# Replacements in a minibinder against adenylate kinase

The target is adenylate kinase from Bacteria candidate phyla.

Target sequence: MRIILIGAPGSGKSVVSAALTKSLNIPAISIGQKLRELAKSNGSEDAKAARQALNTGELVPDELAVRLLKEELERVKPPKGFILDGLPRTFSEARLIEGMFPVNRVFHLKVSPSIAFQRLMLRGRSDDVPSRIQRRIDIYQENIGEILSFYRSRGLLVEADASSDIQSAAREVMSKLQ

Starting minibinder: SLEEIEEQMRRLKELIRKKSEEFPGNEEIQRIARSLAKFDPRQISPGSPALREFYKYVYRFYQAVRRAQ

Here is the predicted structure of the unmutated complex.
Amino acid sequence: MRIILIGAPGSGKSVVSAALTKSLNIPAISIGQKLRELAKSNGSEDAKAARQALNTGELVPDELAVRLLKEELERVKPPKGFILDGLPRTFSEARLIEGMFPVNRVFHLKVSPSIAFQRLMLRGRSDDVPSRIQRRIDIYQENIGEILSFYRSRGLLVEADASSDIQSAAREVMSKLQ
Amino acid sequence: SLEEIEEQMRRLKELIRKKSEEFPGNEEIQRIARSLAKFDPRQISPGSPALREFYKYVYRFYQAVRRAQ
Repeated sequence: MRIILIGAPGSGKSVVSAALTKSLNIPAISIGQKLRELAKSNGSEDAKAARQALNTGELVPDELAVRLLKEELERVKPPKGFILDGLPRTFSEARLIEGMFPVNRVFHLKVSPSIAFQRLMLRGRSDDVPSRIQRRIDIYQENIGEILSFYRSRGLLVEADASSDIQSAAREVMSKLQ
Repeated sequence: SLEEIEEQMRRLKELIRKKSEEFPGNEEIQRIARSLAKFDPRQISPGSPALREFYKYVYRFYQAVRRAQ
């Protein structure tokens, strides 16, 4: 079972991912987490690119994001599938993922930009200053339409409301697995 | 923590006040800035509706500034 979680920054993807991993007994792969880990390492051009993206709210290049996914899949070798969070972020990345493995389901966690912004401000991570939060939400909004259309056209897209509260969104996703 | 939230709110209120001075004739920006100025950092606790309302106004201010640029 290979599941993609799509949602704006602050939509609650990590909470939903944890619920899915527990229920399905499959690992989660968070590209955002891998980027933050890479940004803390020393010496590589990839680490520098990850740090710059986190500082500005911009996306790392598609090839870096896809390389991190490939490396993690090789390391974990998940026999029953996985939950993917943080990729695709662009239509180009959605096409690249289609060439790598079959996707069984895509959950779109719907959240208003205002609520996403509020949640990220409350979270208080070092990269959660207003300008970076807004830039990340903007990039998501700029790219999400084509990604959703792509997965909808393939009959893979399932939507869940994440605006009211994240635990309700997790329950809705779990109810829609079947 | 409460102290970190208080400090963040104070910093945001001051940044927003200064930024609003760049748009003196923009009624929407001035109205939002005045609303933000009324929030008292000492009266807001983590997870409170007032804190969420404050961040909602910060978001609205950012949107209004973007429309004006």

All structures and binding effects described here are predicted, not measured.

## Trial 1: p.Gln8Trp + p.Leu12Tyr + p.Arg66Glu

In binder helix 1, Gln8 grazes target Met121 and Leu12 rests on Pro130. In helix 3, Arg66 meets target Gln134 and salt-bridges Asp138. What do two aromatics and a charge reversal do?

Result: The variant is a much poorer predicted binder, with no reliable placement. Crowding or the loss of the salt bridge could be responsible.

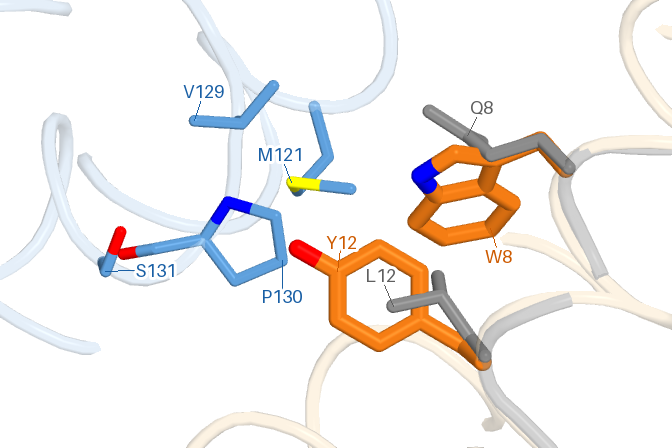
Binder p.Leu12Tyr and p.Gln8Trp overlaid on the parent's pose near target Met121 and Pro130, with old side chains gray, new ones orange and target residues blue. In every panel, a dashed line is a polar contact in that particular model; some don't hold up in repeat predictions, and the text doesn't count them.

## Trial 2: p.Tyr62Glu + p.Arg66Lys

Binder Tyr62, in helix 3, covers target Pro130, Ser131 and Gln134, while Arg66 pairs with Asp138. Can glutamate and lysine stand in?

Result: Predicted binding is far worse, and the pose is uncertain. Lysine keeps the charge, so losing the ring's broad surface is the likelier cause.

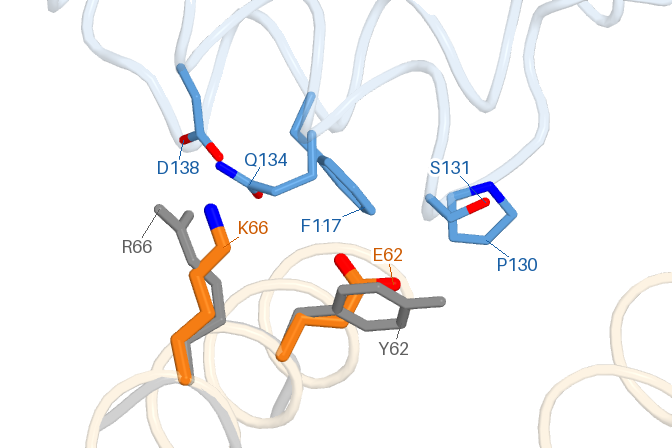
Binder p.Tyr62Glu and p.Arg66Lys overlaid on the parent's pose near target Pro130, Gln134 and Asp138.

## Trial 3: p.Arg52Ile + p.Gln63Phe

In binder helix 3, Arg52 brushes target Gln118 and Leu122, and Gln63 hydrogen-bonds to Gln134. What if both become hydrophobic?

Result: This design is predicted to bind worse and has no dependable pose. Phenylalanine cannot make the hydrogen bond, which may contribute.

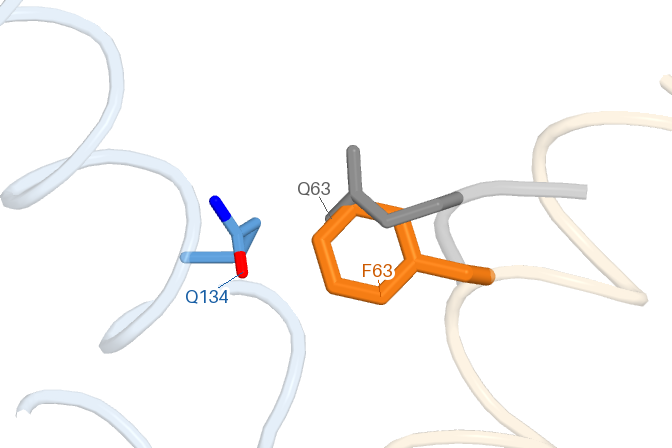
Binder p.Gln63Phe beside target Gln134.

## Trial 4: p.Leu12Val + p.Lys56Phe + p.Tyr62Leu

Binder Leu12 and Tyr62 both touch target Pro130, while Lys56, in helix 3, skims Ser114 and Gln118. How does redistributing their bulk affect binding?

Result: A poorer predicted binder emerges, its position unresolved. Shrinking both partners of target Pro130 may leave that patch poorly covered.

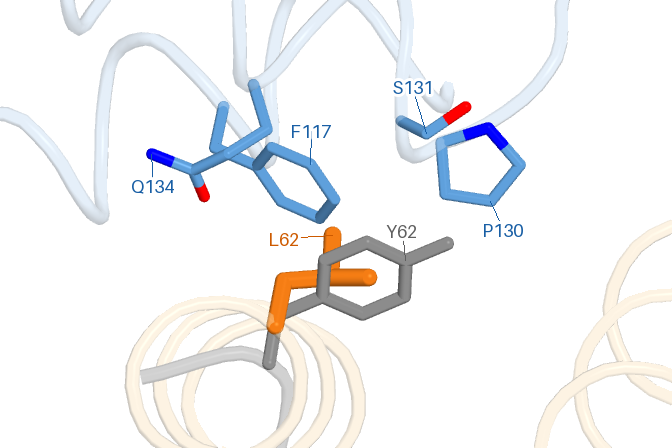
Binder p.Tyr62Leu near target Phe117, Pro130 and Gln134.

## Trial 5: p.Glu4Arg + p.Gln63Ser

Binder Glu4, in helix 1, has no lasting target contact, whereas Gln63 hydrogen-bonds to target Gln134. What follows from a charge reversal and a shorter polar side chain?

Result: The variant is predicted to bind much better and becomes the parent. Ser63 keeps the hydrogen bond, and Arg4 makes no persistent contact. Binder Gln8 now lies against target Met121 and hydrogen-bonds to its backbone, and Tyr55 gains target Phe117. Binder Leu51 and Tyr59 loosen from target Leu122 and Ser114, respectively. The helices may seat better, but neither replacement can be credited alone.

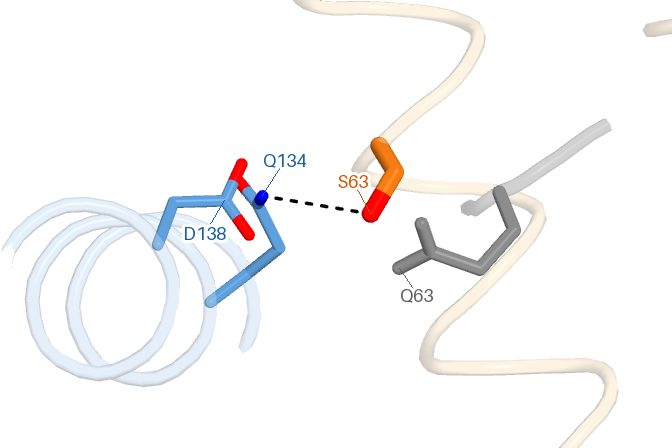
Binder p.Gln63Ser near target Gln134 and Asp138.

## Trial 6: p.Gln8Arg + p.Leu12His + p.Arg52Lys

Binder Gln8 and Leu12 now both touch target Met121, and Arg52 grazes Gln118. Do arginine, histidine and lysine suit these places?

Result: The design is a far poorer predicted binder, without a trustworthy pose. Arginine and histidine may be too bulky or polar beside the target's methionine.

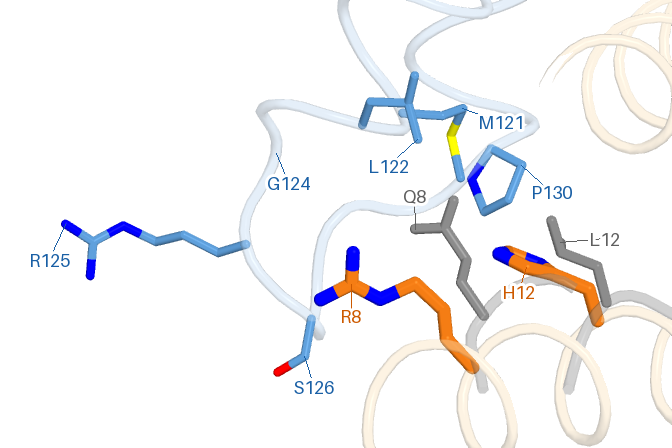
Binder p.Gln8Arg and p.Leu12His near target Met121, Leu122 and Pro130.

## Trial 7: p.Tyr55Phe + p.Val58Glu + p.Tyr59Val

All three binder residues lie in helix 3 and touch target Phe117. Tyr55 also meets target Gln118, Met121 and Leu122. Tyr59 meets Pro113, Gln134 and Ile137 and hydrogen-bonds to Asp138. How does this cluster respond?

Result: It is predicted to bind far worse, with no clear docking position. Burying a charge against target Phe117 while removing a neighboring ring is probably costly.

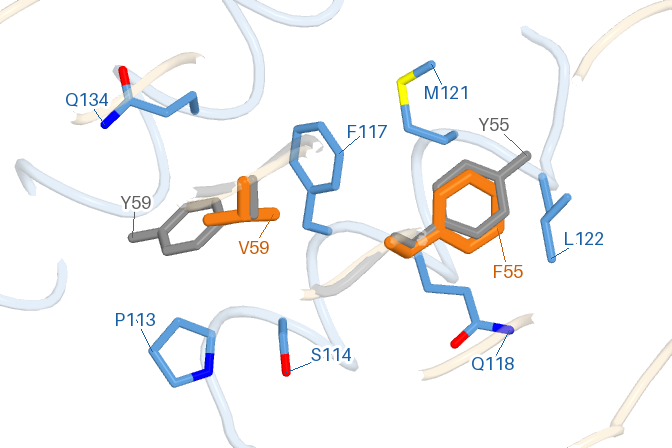
Binder p.Tyr55Phe and p.Tyr59Val overlaid on the parent's pose near target Pro113, Phe117 and Met121.

## Trial 8: p.Gln8Val + p.Arg52Asp

Binder Gln8 hydrogen-bonds to the backbone of target Met121, and Arg52 lightly touches Gln118. What happens with valine and aspartate?

Result: Predicted binding is much worse, and the binder shifts. Val8 only brushes target Pro113, Ser114 and Gln134, and Asp52 has no stable partner. Binder Tyr55 loses target Phe117, Met121 and Leu122, which plausibly explains the decline, though either replacement could trigger the move.

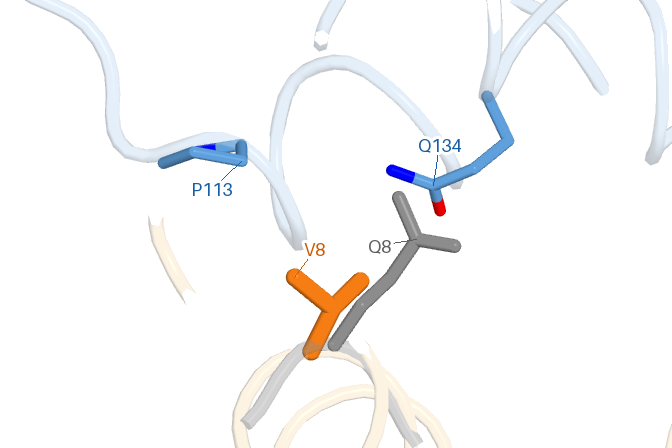
Binder p.Gln8Val near target Pro113 and Gln134, with the parent overlaid on the new pose.

## Trial 9: p.Ile5Met + p.Leu51Met + p.Tyr62Leu

Binder Ile5 (helix 1) and Leu51 (helix 3) graze target Leu122, with Leu51 also near Gln118. Tyr62 spans target Pro130, Ser131 and Gln134. Can other hydrophobic side chains serve?

Result: The variant is a much poorer predicted binder. Both methionines remain peripheral, while Leu62 keeps target Pro130 and Gln134 but trades Ser131 for Phe117. These modest changes hardly explain the drop, although trials 2 and 4 also remove the ring and lose.

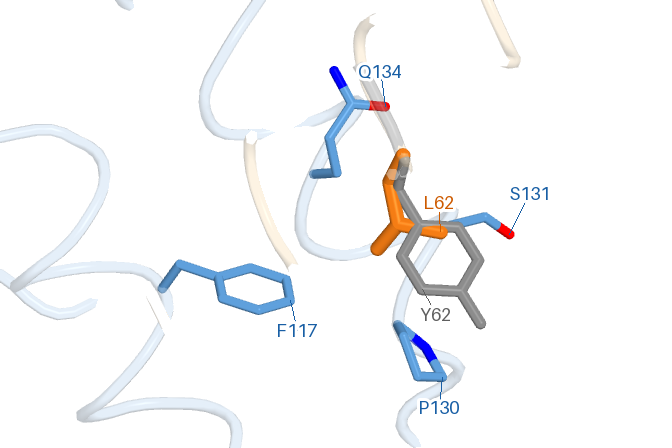
Binder p.Tyr62Leu among target Phe117, Pro130, Ser131 and Gln134.

## Trial 10: p.Ile5Trp + p.Leu51Asn + p.Arg66His

Binder Ile5 and Leu51 skim target Leu122. Arg66 hydrogen-bonds to target Gln134 and salt-bridges Asp138, but lies against the like-charged Arg135. What do these replacements change?

Result: The design is predicted to bind far worse. Trp5 settles against target Leu122, Asn51 only grazes Gln118, and His66 hydrogen-bonds to Arg135. Binder Ser63 switches from target Gln134 to Asp138, which Tyr59 also presses against. These gains apparently cannot offset losing the salt bridge and the packing of binder Gln8 against target Met121 and Tyr55 against Leu122.

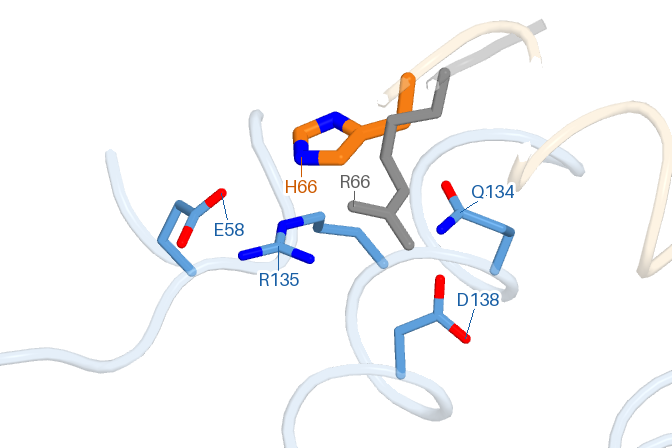
Binder p.Arg66His near target Gln134, Arg135 and Asp138.

## Trial 11: p.Gln8Val + p.Tyr55Phe + p.Arg66Asp

Binder Gln8 touches target Met121, Tyr55 covers Phe117, Gln118, Met121 and Leu122, and Arg66 sits between Arg135 and Asp138. What if two polar groups go and the charge reverses?

Result: This is a better predicted binder and becomes the parent. Val8 nestles against target Leu122, and Phe55 keeps the tyrosine's partners. Asp66 hydrogen-bonds to target Gln134 and salt-bridges Arg135, though it lies near the like-charged Asp138. That target aspartate gains packing from binder Tyr59 and a hydrogen bond from Ser63, which leaves Gln134.

Nonpolar packing and the rearranged polar network may both help. Val8 and Phe55 are evidently tolerable here, which shifts suspicion in trials 7 and 8 toward the accompanying replacements.

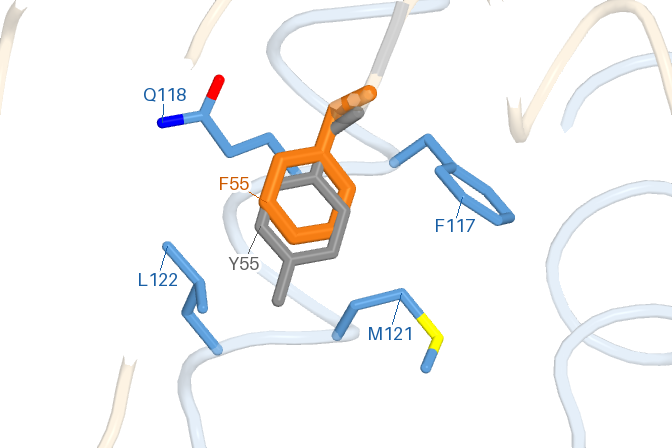
Binder p.Tyr55Phe against target Phe117, Gln118, Met121 and Leu122.

## Trial 12: p.Arg4Leu + p.Phe55Tyr + p.Asp66Glu

Binder Arg4 now skims target Met121 through Gly124, Phe55 covers the patch around Phe117, and Asp66 pairs with Arg135. What do leucine, a restored hydroxyl and a longer acid do?

Result: Predicted binding is far worse, and no convincing pose appears. Tyr55 is tolerated in earlier parents, so glutamate's extra length or the loss of Arg4 seems more suspect.

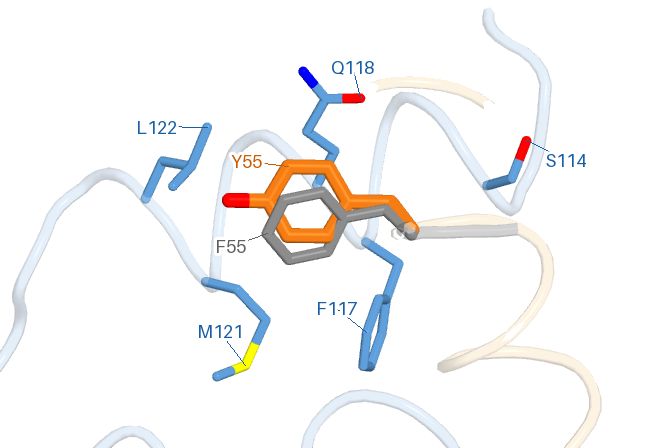
Binder p.Phe55Tyr overlaid on the parent's pose near target Phe117, Met121 and Leu122.

## Trial 13: p.Ile5Val + p.Leu12Met

Binder Ile5 now rests on target Leu122, and Leu12 on Met121 and Pro130. Do conservative replacements matter here?

Result: The variant is predicted to bind worse. Met12 keeps both partners, but Val5 loses target Leu122, probably because it is too short.

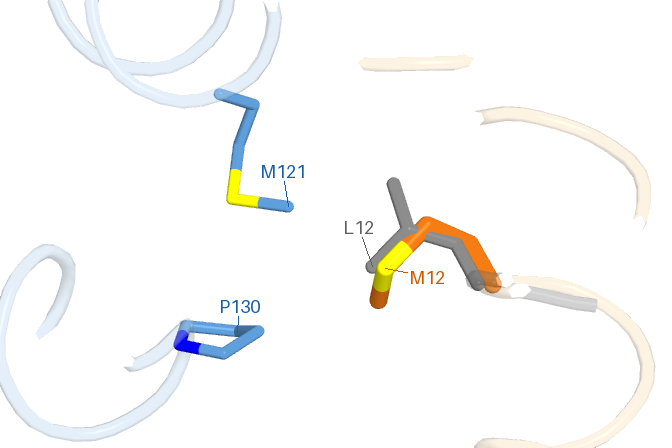
Binder p.Leu12Met beside target Met121 and Pro130.

## Trial 14: p.Leu15Glu + p.Glu53Leu

Neither binder Leu15 (helix 1) nor Glu53 (helix 3) consistently touches the target. What does exchanging their side chains do?

Result: A better predicted binder results and becomes the parent. Glu15 just reaches target Pro130, and Leu53 has no lasting contact, so the contacts do not explain the gain.

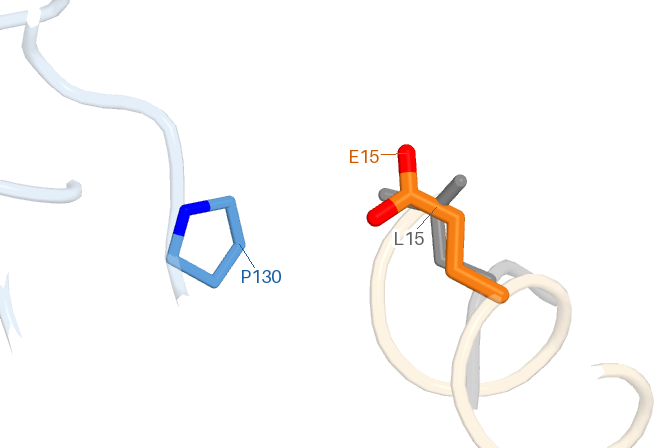
Binder p.Leu15Glu near target Pro130.

## Trial 15: p.Tyr59Leu + p.Ser63Asn

Binder Tyr59 spans target Pro113, Phe117, Gln134, Ile137 and Asp138. It and Ser63 both hydrogen-bond to Asp138. Can leucine and asparagine take over?

Result: The design is a poorer predicted binder. Leu59 retains only target Pro113, Phe117 and Gln134, and Asn63 bonds to Gln134 instead. Losing both hydroxyls leaves target Asp138 without those hydrogen bonds, a likely cost.

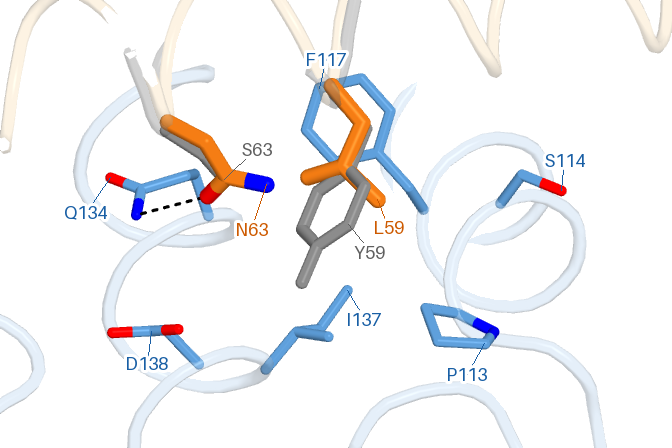
Binder p.Tyr59Leu and p.Ser63Asn near target Phe117, Gln134, Ile137 and Asp138.

## Trial 16: p.Leu51Tyr + p.Phe55Leu + p.Tyr62Met

Binder Leu51 grazes target Gln118, while Phe55 and Tyr62 cover the patches around Phe117 and Pro130. What if the edge gains a ring and these two lose theirs?

Result: It is predicted to bind much worse and cannot be placed reliably. A peripheral ring probably cannot replace two central ones.

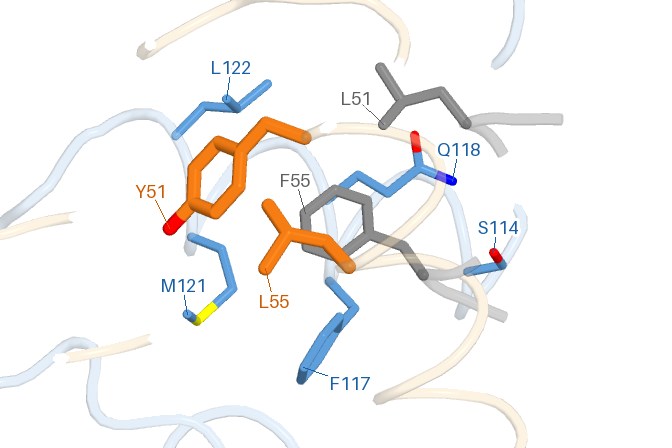
Binder p.Phe55Leu and p.Leu51Tyr near target Phe117, Gln118 and Leu122.

## Trial 17: p.Phe55Leu + p.Val58Arg

Binder Phe55 and Val58 both lean on target Phe117. How do leucine and arginine fare there?

Result: The variant is a far poorer predicted binder with an undetermined pose. As in trial 7, a charge beside target Phe117 is suspect, though the lost ring may also matter.

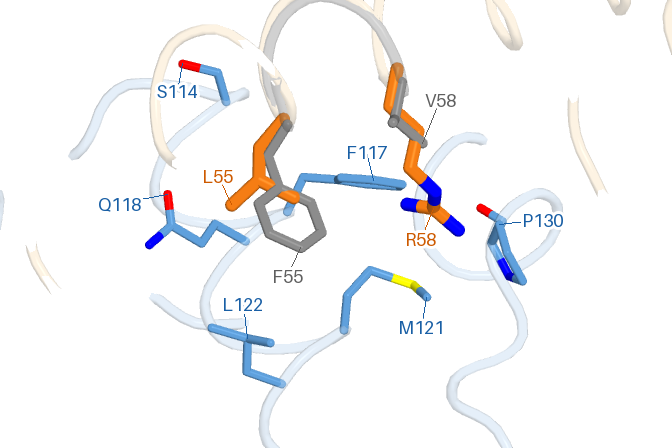
Binder p.Phe55Leu and p.Val58Arg overlaid on the parent's pose near target Phe117 and Met121.

## Trial 18: p.Glu15Lys + p.Leu51Ala + p.Phe55Met

Binder Glu15 brushes target Pro130, Leu51 brushes Gln118, and Phe55 spans Phe117, Gln118, Met121 and Leu122. What do lysine, alanine and methionine offer?

Result: Predicted binding is much worse, with no credible pose. Flexible methionine may not substitute for a flat ring, although no trial changes position 55 alone.

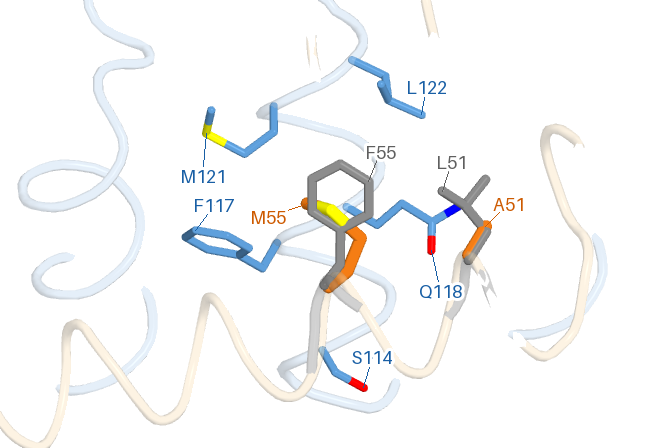
Binder p.Phe55Met and p.Leu51Ala overlaid on the parent's pose near target Phe117, Gln118 and Leu122.

## What the target wants from a binder

The best design comes from trial 14 and carries p.Glu4Arg + p.Gln8Val + p.Leu15Glu + p.Glu53Leu + p.Tyr55Phe + p.Gln63Ser + p.Arg66Asp. It is predicted to bind far better than the start, with a confidently modelled interface.

Final minibinder: SLERIEEVMRRLKEEIRKKSEEFPGNEEIQRIARSLAKFDPRQISPGSPALRLFFKYVYRFYSAVDRAQ

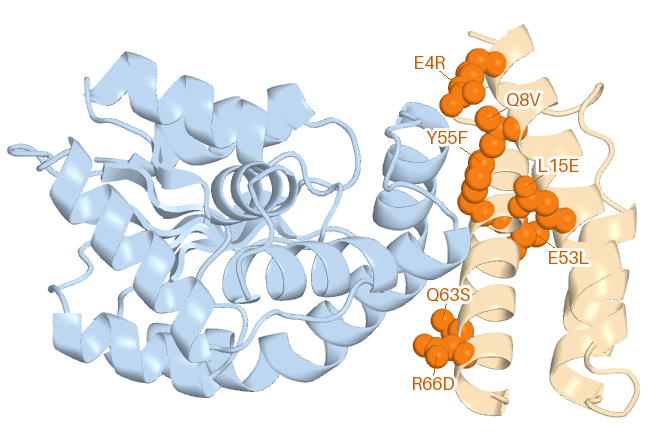
The final complex, with the target pale blue, the binder pale orange and side chains that differ from the start as orange spheres.

The predictions favor three aromatic side chains on binder helix 3: Phe55 over target Phe117, Met121 and Leu122, Tyr59 reaching from Pro113 to Asp138, and Tyr62 over Pro130, Ser131 and Gln134. Aliphatic side chains complete the packing, with binder Ile5 and Val8 against target Leu122, Leu12 against Met121 and Pro130, and Val58 against Phe117. At the polar end, the predictions favor short side chains: binder Ser63 joins Tyr59 in hydrogen-bonding to target Asp138, and Asp66 engages Gln134 and Arg135.

Because every trial combines replacements, the cautions are inferences. The predictions argue against removing any of the three rings, charging binder position 58, shortening Ile5, putting large side chains at 8 or rings at 12, and lengthening Asp66 to glutamate.